The target was the plasmid pRiA4b ORF-3-like protein from Acholeplasma hippikon.

Target sequence: MNFRLKIEMNNVEEIYPKGLYFVAILPVNITFLQLHKVIMACTNYQDYHQWDFNFNNEFEVKEINKFDLEMRENPFRPGTKFPDLLEAKDTVIKDFFTIMDRFIWISNISGTIQLY

Starting antibody Fv, with heavy (HC) and light (LC) chains each numbered sequentially: VH: EVQLQESGPSLVKPSQTLSLTCSVTGDPVTSRSWSWIRKFPGNKLEYMGYIDSSGDTDYHPSLKSRISITRDTSKNQHYLQLSSVTTEDTATYYCANFYRNYWGEGTLVTVSA VL: DIVLTQSPATLSVTPGDSVSLSCRASQSIIIRLHWYQQKSHESPRLLIKYLRTLESGIPSRFSGSGSGTDFTLSINSVETEDFGMYFCQQRRGNLITFGGGTKLEIK

Computed backbone of the complex, before any changes:
Amino acid sequence: MNFRLKIEMNNVEEIYPKGLYFVAILPVNITFLQLHKVIMACTNYQDYHQWDFNFNNEFEVKEINKFDLEMRENPFRPGTKFPDLLEAKDTVIKDFFTIMDRFIWISNISGTIQLY
Amino acid sequence: EVQLQESGPSLVKPSQTLSLTCSVTGDPVTSRSWSWIRKFPGNKLEYMGYIDSSGDTDYHPSLKSRISITRDTSKNQHYLQLSSVTTEDTATYYCANFYRNYWGEGTLVTVSA
Amino acid sequence: DIVLTQSPATLSVTPGDSVSLSCRASQSIIIRLHWYQQKSHESPRLLIKYLRTLESGIPSRFSGSGSGTDFTLSINSVETEDFGMYFCQQRRGNLITFGGGTKLEIK
């Protein structure tokens, strides 16, 4: 079973005046790490920037590092609310597209990904 | 390696205050949020409350009138106090951090005349 | 508050059987469900976090599924060390609740 995804890049008009998007047909059970690799391949961006997927500020899916965990346990501003933090290599995309129809991929630029 | 160890009396009389200590080794007590959980006879688990890294607390509503969680940074410990106990407070008490998956060994407290 | 209801209360099986344990939430928790095992005289042991992510060191015979309000812990080919109590847990900020538990016992 596959998703048909529209991957639409934001703020690219300097290079792509008419905008830039891709349509990808992907297995529903791939991880967000695998989805990130697909986006990198489609955009020719080099995979050295930090990145995450954000779902309505309720969930953040990324390659979790030590700083992410420390910040949640000891925030600079007490009482800060953080989205739930999930590991990209362990989180499958179907779990979110059944409850959320779009999300934001963030790297050195941002984009919107939605069922198409 | 972080370790948690609960300590305190194993027997408390009704109407008294239950006081437990969680000793933390391997991390400063101020670097984590720490929770208290208890397991009743019959294997039911109850979340009781926590203290966060800034010292702010949050308590289960059913316990809010009788519970206090505090800490001592110089001893690297945090504490549970539960006032006006009854036999229904008999349980094994655990301290834990859910985000790092740290658990103490638990300590059984019996409330009995 | 969110209530987690586990069923069955007791599940009797023979080693080698495959089993499923149910946890139902009173309202949607999306994927914010975690599974613990607790054997006699031990602290709870985290098995699965966020619906399906295995904790480090947990055997792959454990798996999680479901979403929203209906969740399942599956054990493929139960081993003798798997007998004990199983609890689901939800965490939404400071709102933490446990299910009533399922006892997995030898038939």

All structures and binding outcomes here were computed, not measured.

## Trial 1: HC D52N

HC Asp52, in CDR-H2, had no consistent contact with the target. D52N moved predicted binding upward and entered the working design. The asparagine made no consistent contact either, but the HC Ser33 backbone gained a hydrogen bond to target Glu73, and HC Ser53 one to target Asn74. Target Glu73 lost its salt bridge to HC Arg32 and its packing with HC Arg100. Removing a negative charge near this glutamate may have eased repulsion.

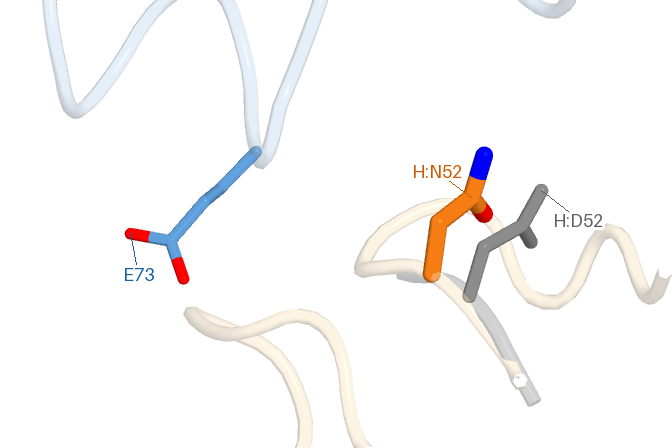
HC D52N near target Glu73, with the old side chain gray, the new one orange and the target blue. The close-ups each come from a single predicted structure, whose polar contacts are dashed; only those that persist from model to model count as bonds in the text.

## Trial 2: LC Y50D

LC Tyr50, in CDR-L2, rested against target Asp84 and Leu86. With Y50D, the binder was predicted to hold the target far less firmly than the working design. It could not be placed reliably, so its new contacts were unknown. Aspartate probably gave up the ring's packing while repelling target Asp84.

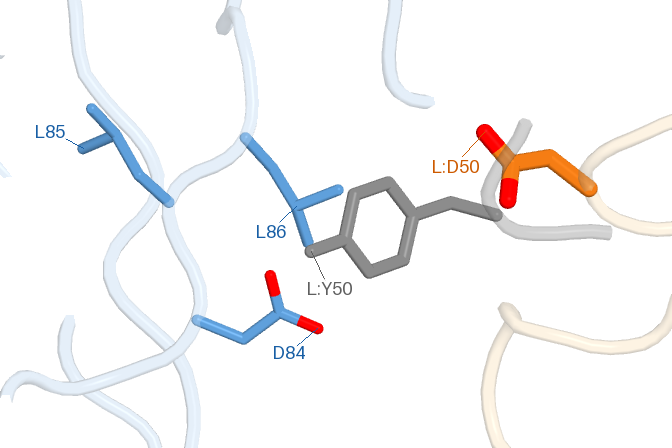
LC Y50D with target Asp84, Leu85 and Leu86.

## Trial 3: LC R52D

LC Arg52, in CDR-L2, packed and formed a salt bridge with target Asp95, close to the like charge of target Lys94. In predicted binding, the R52D variant greatly underperformed the working design. No dependable pose emerged. Any attraction to target Lys94 was probably outweighed by turning the salt bridge into a repulsion.

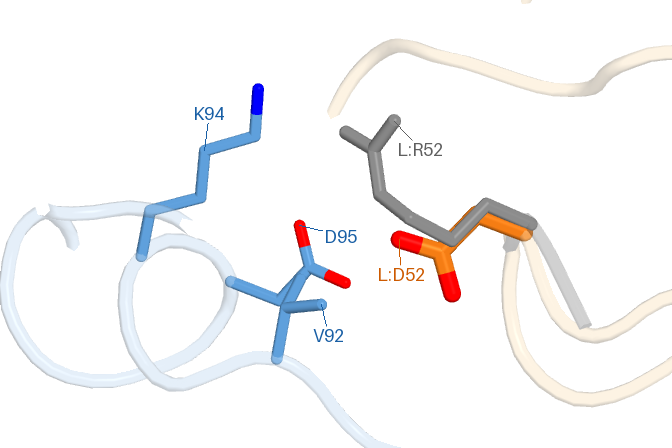
LC R52D overlaid on the earlier pose, with target Val92, Lys94 and Asp95.

## Trial 4: LC I31Y

LC Ile31, in CDR-L1, sat against target Phe59 and Phe96. Relative to the working design, I31Y was predicted to be highly detrimental to binding. Tyrosine left target Phe59, touched target Leu86, Thr91, Asp95 and Phe96, and hydrogen-bonded to Asp95 and the Val92 backbone. HC contacts with target Glu73 and Asn74 also shifted. Despite its added contacts, the larger, more polar side chain may have fitted the hydrophobic patch poorly.

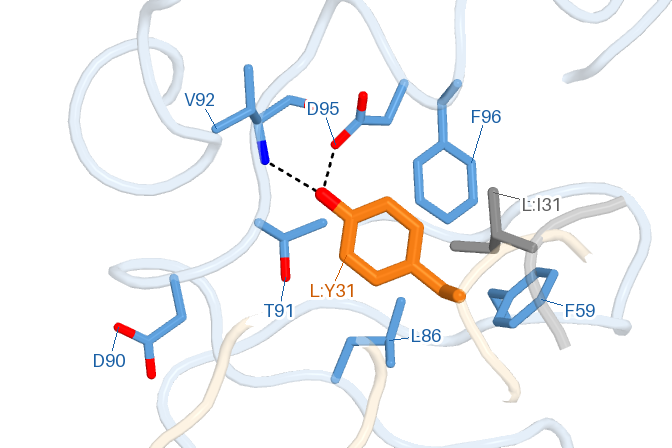
LC I31Y among target residues including Phe59, Leu86, Val92, Asp95 and Phe96.

## Trial 5: LC Y50A

Y50A removed the LC Tyr50 ring that lay on target Asp84 and Leu86. The mutant was expected to bind far less avidly than the working design. Alanine only grazed target Leu86. Since no charge was added, this suggested that the ring's packing mattered in itself.

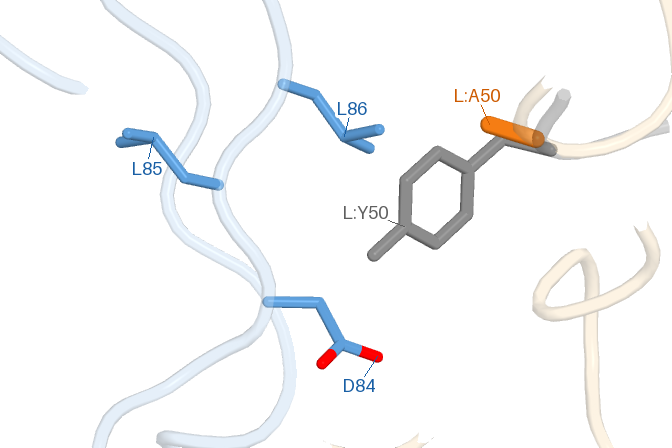
LC Y50A beside target Asp84, Leu85 and Leu86.

## Trial 6: HC S53T, LC I31L and LC Y50F

HC Ser53, in CDR-H2, hydrogen-bonded to target Asn74 and the Glu73 backbone. LC Ile31 touched target Phe59 and Phe96, and LC Tyr50 target Asp84 and Leu86. Considered together, S53T, I31L and Y50F worsened predicted binding and were dropped.

HC Thr53 kept the backbone bond but packed with target Glu73 and lost Asn74. LC Leu31 additionally reached target Asp95 and Ile99, while LC Phe50 preserved the ring's packing. The lost hydrogen bond may have contributed, but no single substitution could be blamed.

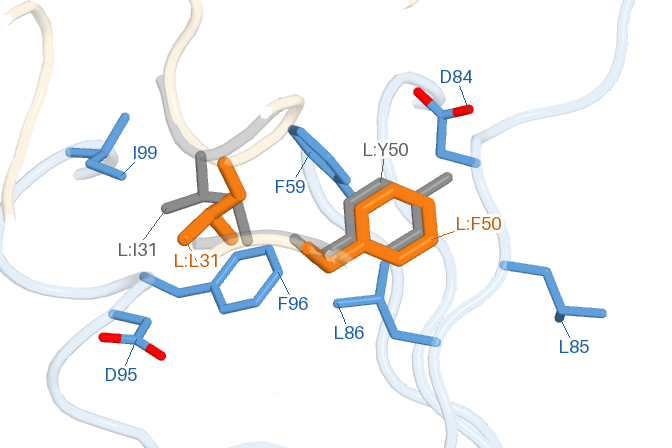
LC I31L and Y50F with target residues including Phe59, Asp84, Leu86 and Phe96.

## Trial 7: LC R32H

LC Arg32, in CDR-L1, formed salt bridges with target Glu58 and Asp84, hydrogen-bonded to the Glu58 backbone and lay against Phe59 and Asp84. R32H sent predicted binding sharply downward from the working design. The complex could not be modelled with confidence. Histidine, shorter and mostly neutral, probably could not span both acids.

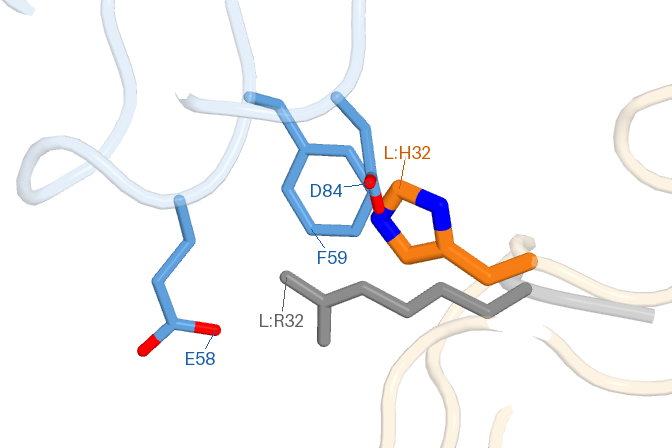
LC R32H overlaid on the earlier pose, with target Glu58, Phe59 and Asp84.

## Trial 8: HC Y99Q

HC Tyr99, in CDR-H3, leaned on target Arg72 and Glu73. With Y99Q, the modelled binder held the target about as firmly, and the working design stood. Glutamine touched only target Glu73, which gained a salt bridge to HC Arg32 and lost hydrogen bonds to HC Ser33 and Asn97. The ring appeared dispensable.

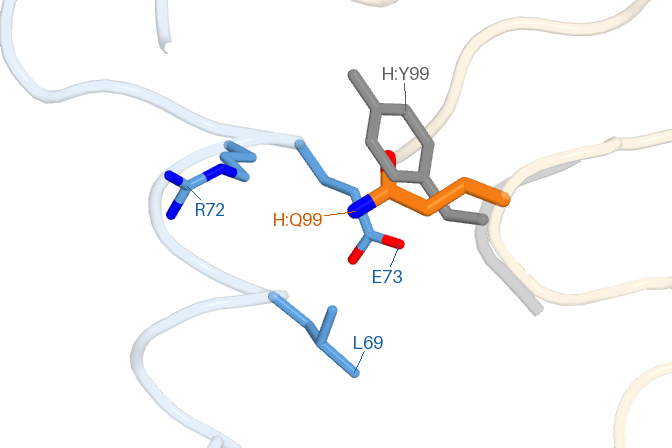
HC Y99Q with target Leu69, Arg72 and Glu73.

## Trial 9: HC D56I, LC Y50V and LC R92N

HC Asp56 (CDR-H2) brushed target Pro78, LC Tyr50 covered target Asp84 and Leu86, and LC Arg92 (CDR-L3) had no lasting contact. The variant combining D56I, Y50V and R92N fell far short of the working design in predicted binding. Its pose was unreliable. Loss of the ring was a plausible cause, given LC Y50A, though the substitutions were not separated.

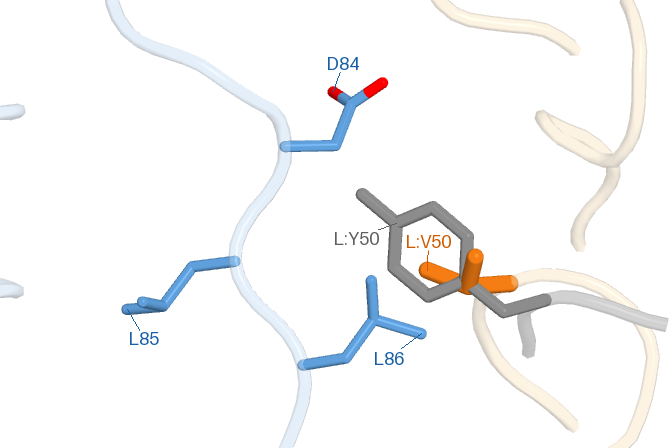
LC Y50V with target Asp84, Leu85 and Leu86.

## Trial 10: HC Y99L

Leucine replaced HC Tyr99, which touched target Arg72 and Glu73. Y99L was predicted to benefit binding and joined the working design. Leucine packed against target Leu69 and Glu73. Salt bridges formed from HC Arg32 to target Glu70 and Glu73, and from HC Arg100 to target Glu70, while HC Ser33 lost its backbone hydrogen bond. Hydrophobic contact with target Leu69, which neither tyrosine nor glutamine made, may have helped.

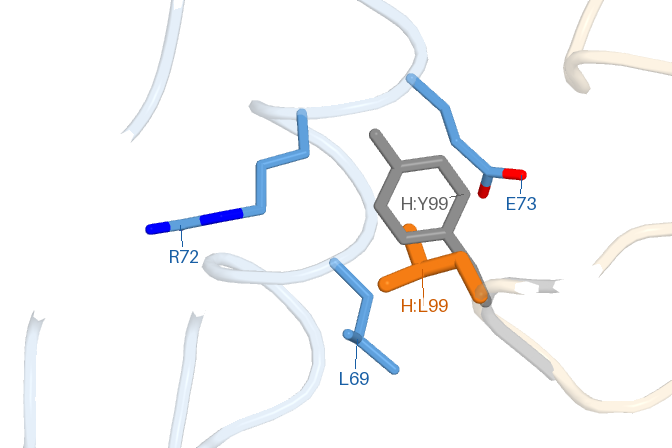
HC Y99L with target Leu69, Arg72 and Glu73.

## Trial 11: HC S31R

HC Ser31, in CDR-H1, hydrogen-bonded through its backbone to target Asn74. The S31R mutant was expected to bind much as the working design did, and was not kept. Arginine retained that bond and added a salt bridge to target Glu70, perhaps offset by HC Arg32 and Arg100 losing their packing with target Glu73.

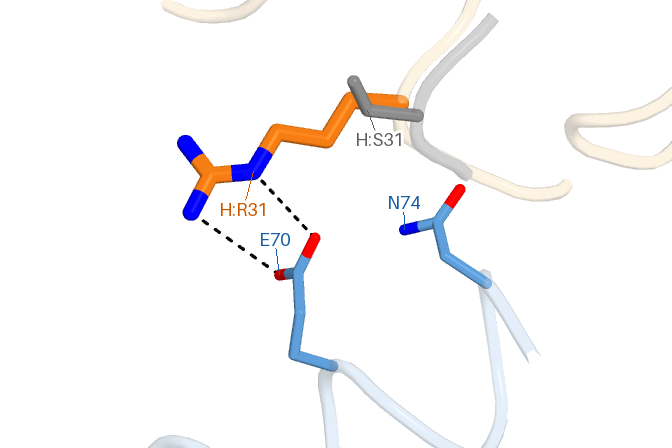
HC S31R with target Glu70 and Asn74.

## Trial 12: HC S31D

Aspartate replaced HC Ser31, whose backbone bonded to target Asn74. S31D left predicted binding about where it was, and the working design stayed. Aspartate only skimmed target Glu73 and Asn74, but the HC Ser33 backbone regained its bond to target Glu73, possibly compensating.

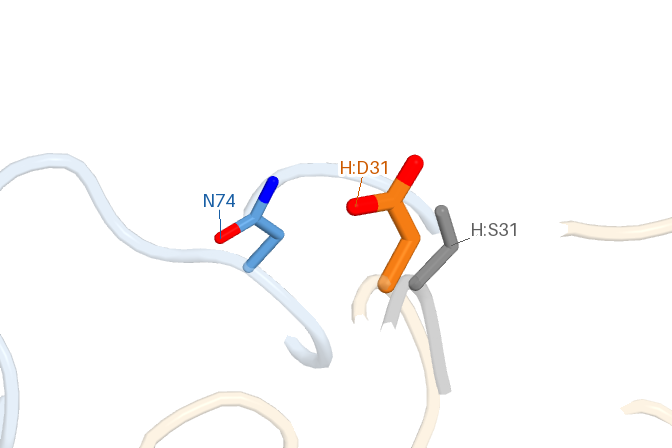
HC S31D beside target Asn74.

## Trial 13: LC I31V

I31V shortened LC Ile31, which contacted target Phe59 and Phe96. Predicted binding moved in neither direction to any clear degree, so isoleucine stayed. Valine kept both contacts and also touched target Asp95. A compact aliphatic side chain seemed sufficient for this patch.

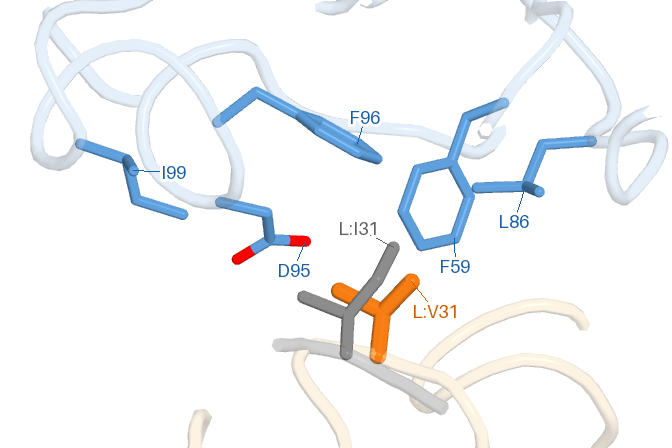
LC I31V with target Phe59, Leu86, Asp95, Phe96 and Ile99.

## Trial 14: HC S31N

Asparagine replaced HC Ser31, the backbone partner of target Asn74. With S31N, the binder was predicted to hold about as firmly, leaving the working design unchanged. The bond persisted, presumably because it needed no particular side chain, although HC Arg100 stopped packing against target Glu73.

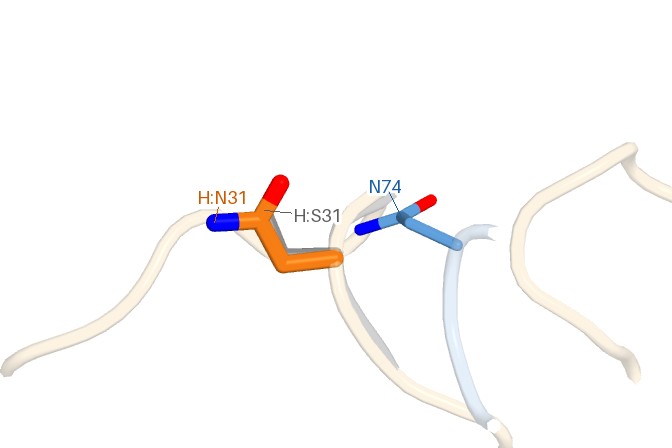
HC S31N beside target Asn74.

## Trial 15: HC T30A, HC S33Q and LC I30L

In CDR-H1, HC Thr30 lightly touched target Asn74, as HC Ser33 did target Glu73. LC Ile30, in CDR-L1, lay against target Phe59 and Met100. The variant with T30A, S33Q and I30L outperformed the working design in predicted binding and replaced it.

HC Ala30 had no consistent contact, HC Gln33 packed against target Glu73 and bonded to it through its own backbone, and LC Leu30 kept only target Phe59. New hydrogen bonds joined the backbones of HC Ser53 and target Glu73, and HC Ser54 to target Asn74, while LC Tyr50 reached target Phe59. The salt bridges gained in trial 10 disappeared. A closer fit may have outweighed them, but no substitution could be credited alone.

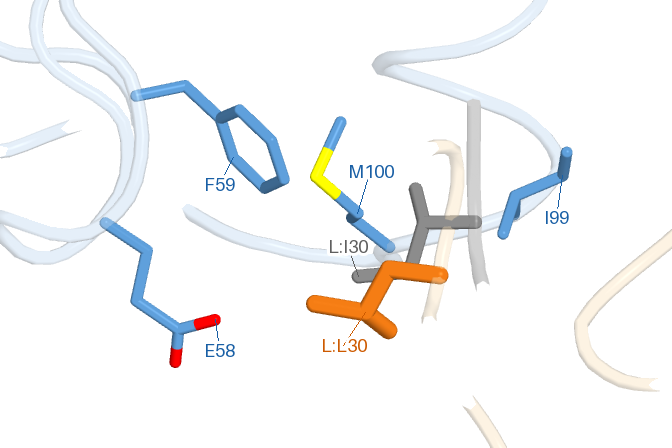
LC I30L with target Glu58, Phe59, Ile99 and Met100.

## Trial 16: HC S31Y

HC Ser31 now only grazed target Glu73. Relative to the working design, S31Y was predicted to be roughly neutral for binding and was not adopted. Tyrosine made the same marginal contact, suggesting that this side chain lay largely outside the interface.

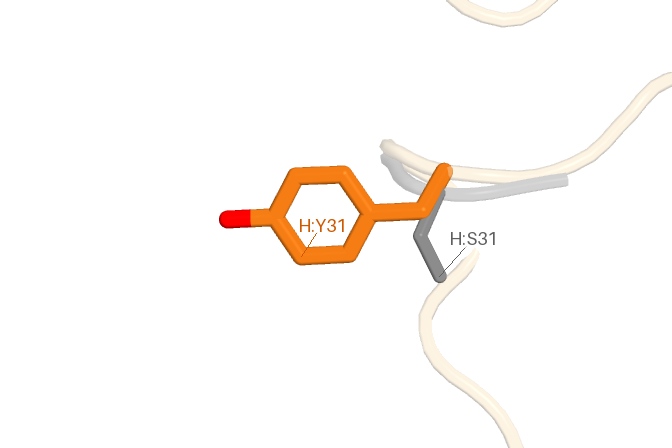
HC S31Y, with no target residue near enough to draw.

## The final design and what the target favored

The best design carried HC T30A, S33Q, D52N and Y99L with LC I30L, and was predicted to bind far better than the start, with a confidently modelled interface.

Final sequences: VH: EVQLQESGPSLVKPSQTLSLTCSVTGDPVASRQWSWIRKFPGNKLEYMGYINSSGDTDYHPSLKSRISITRDTSKNQHYLQLSSVTTEDTATYYCANFLRNYWGEGTLVTVSA VL: DIVLTQSPATLSVTPGDSVSLSCRASQSILIRLHWYQQKSHESPRLLIKYLRTLESGIPSRFSGSGSGTDFTLSINSVETEDFGMYFCQQRRGNLITFGGGTKLEIK

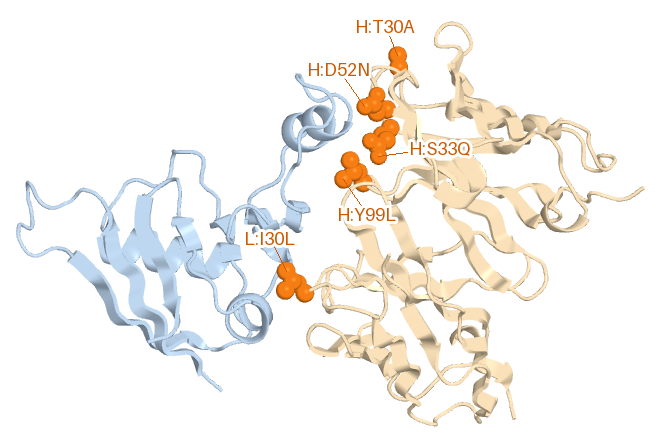
The final complex, with the target pale blue, the binder pale orange and side chains that differ from the start as orange spheres.

On the LC, the predictions favored arginines at 32 and 52, the first facing target Glu58 and Asp84 and the second target Asp95. They also favored an aromatic ring at LC 50 over target Asp84 and Leu86, and aliphatic residues at LC 30 and 31 against the target's Phe59 and Phe96 patch. The LC changes to avoid were acids at 50 or 52, a small residue at 50, histidine at 32 and tyrosine at 31.

On the HC, the predictions favored packing and hydrogen bonds around target Glu73 and Asn74, supplied by HC Arg32, Gln33, Ser53, Ser54 and Asn97, plus a salt bridge from HC Arg100. Neutral asparagine was preferred to aspartate at HC 52, and leucine to tyrosine or glutamine at HC 99, while HC 31 tolerated every side chain tried. Extra contacts or salt bridges alone did not ensure better predicted binding.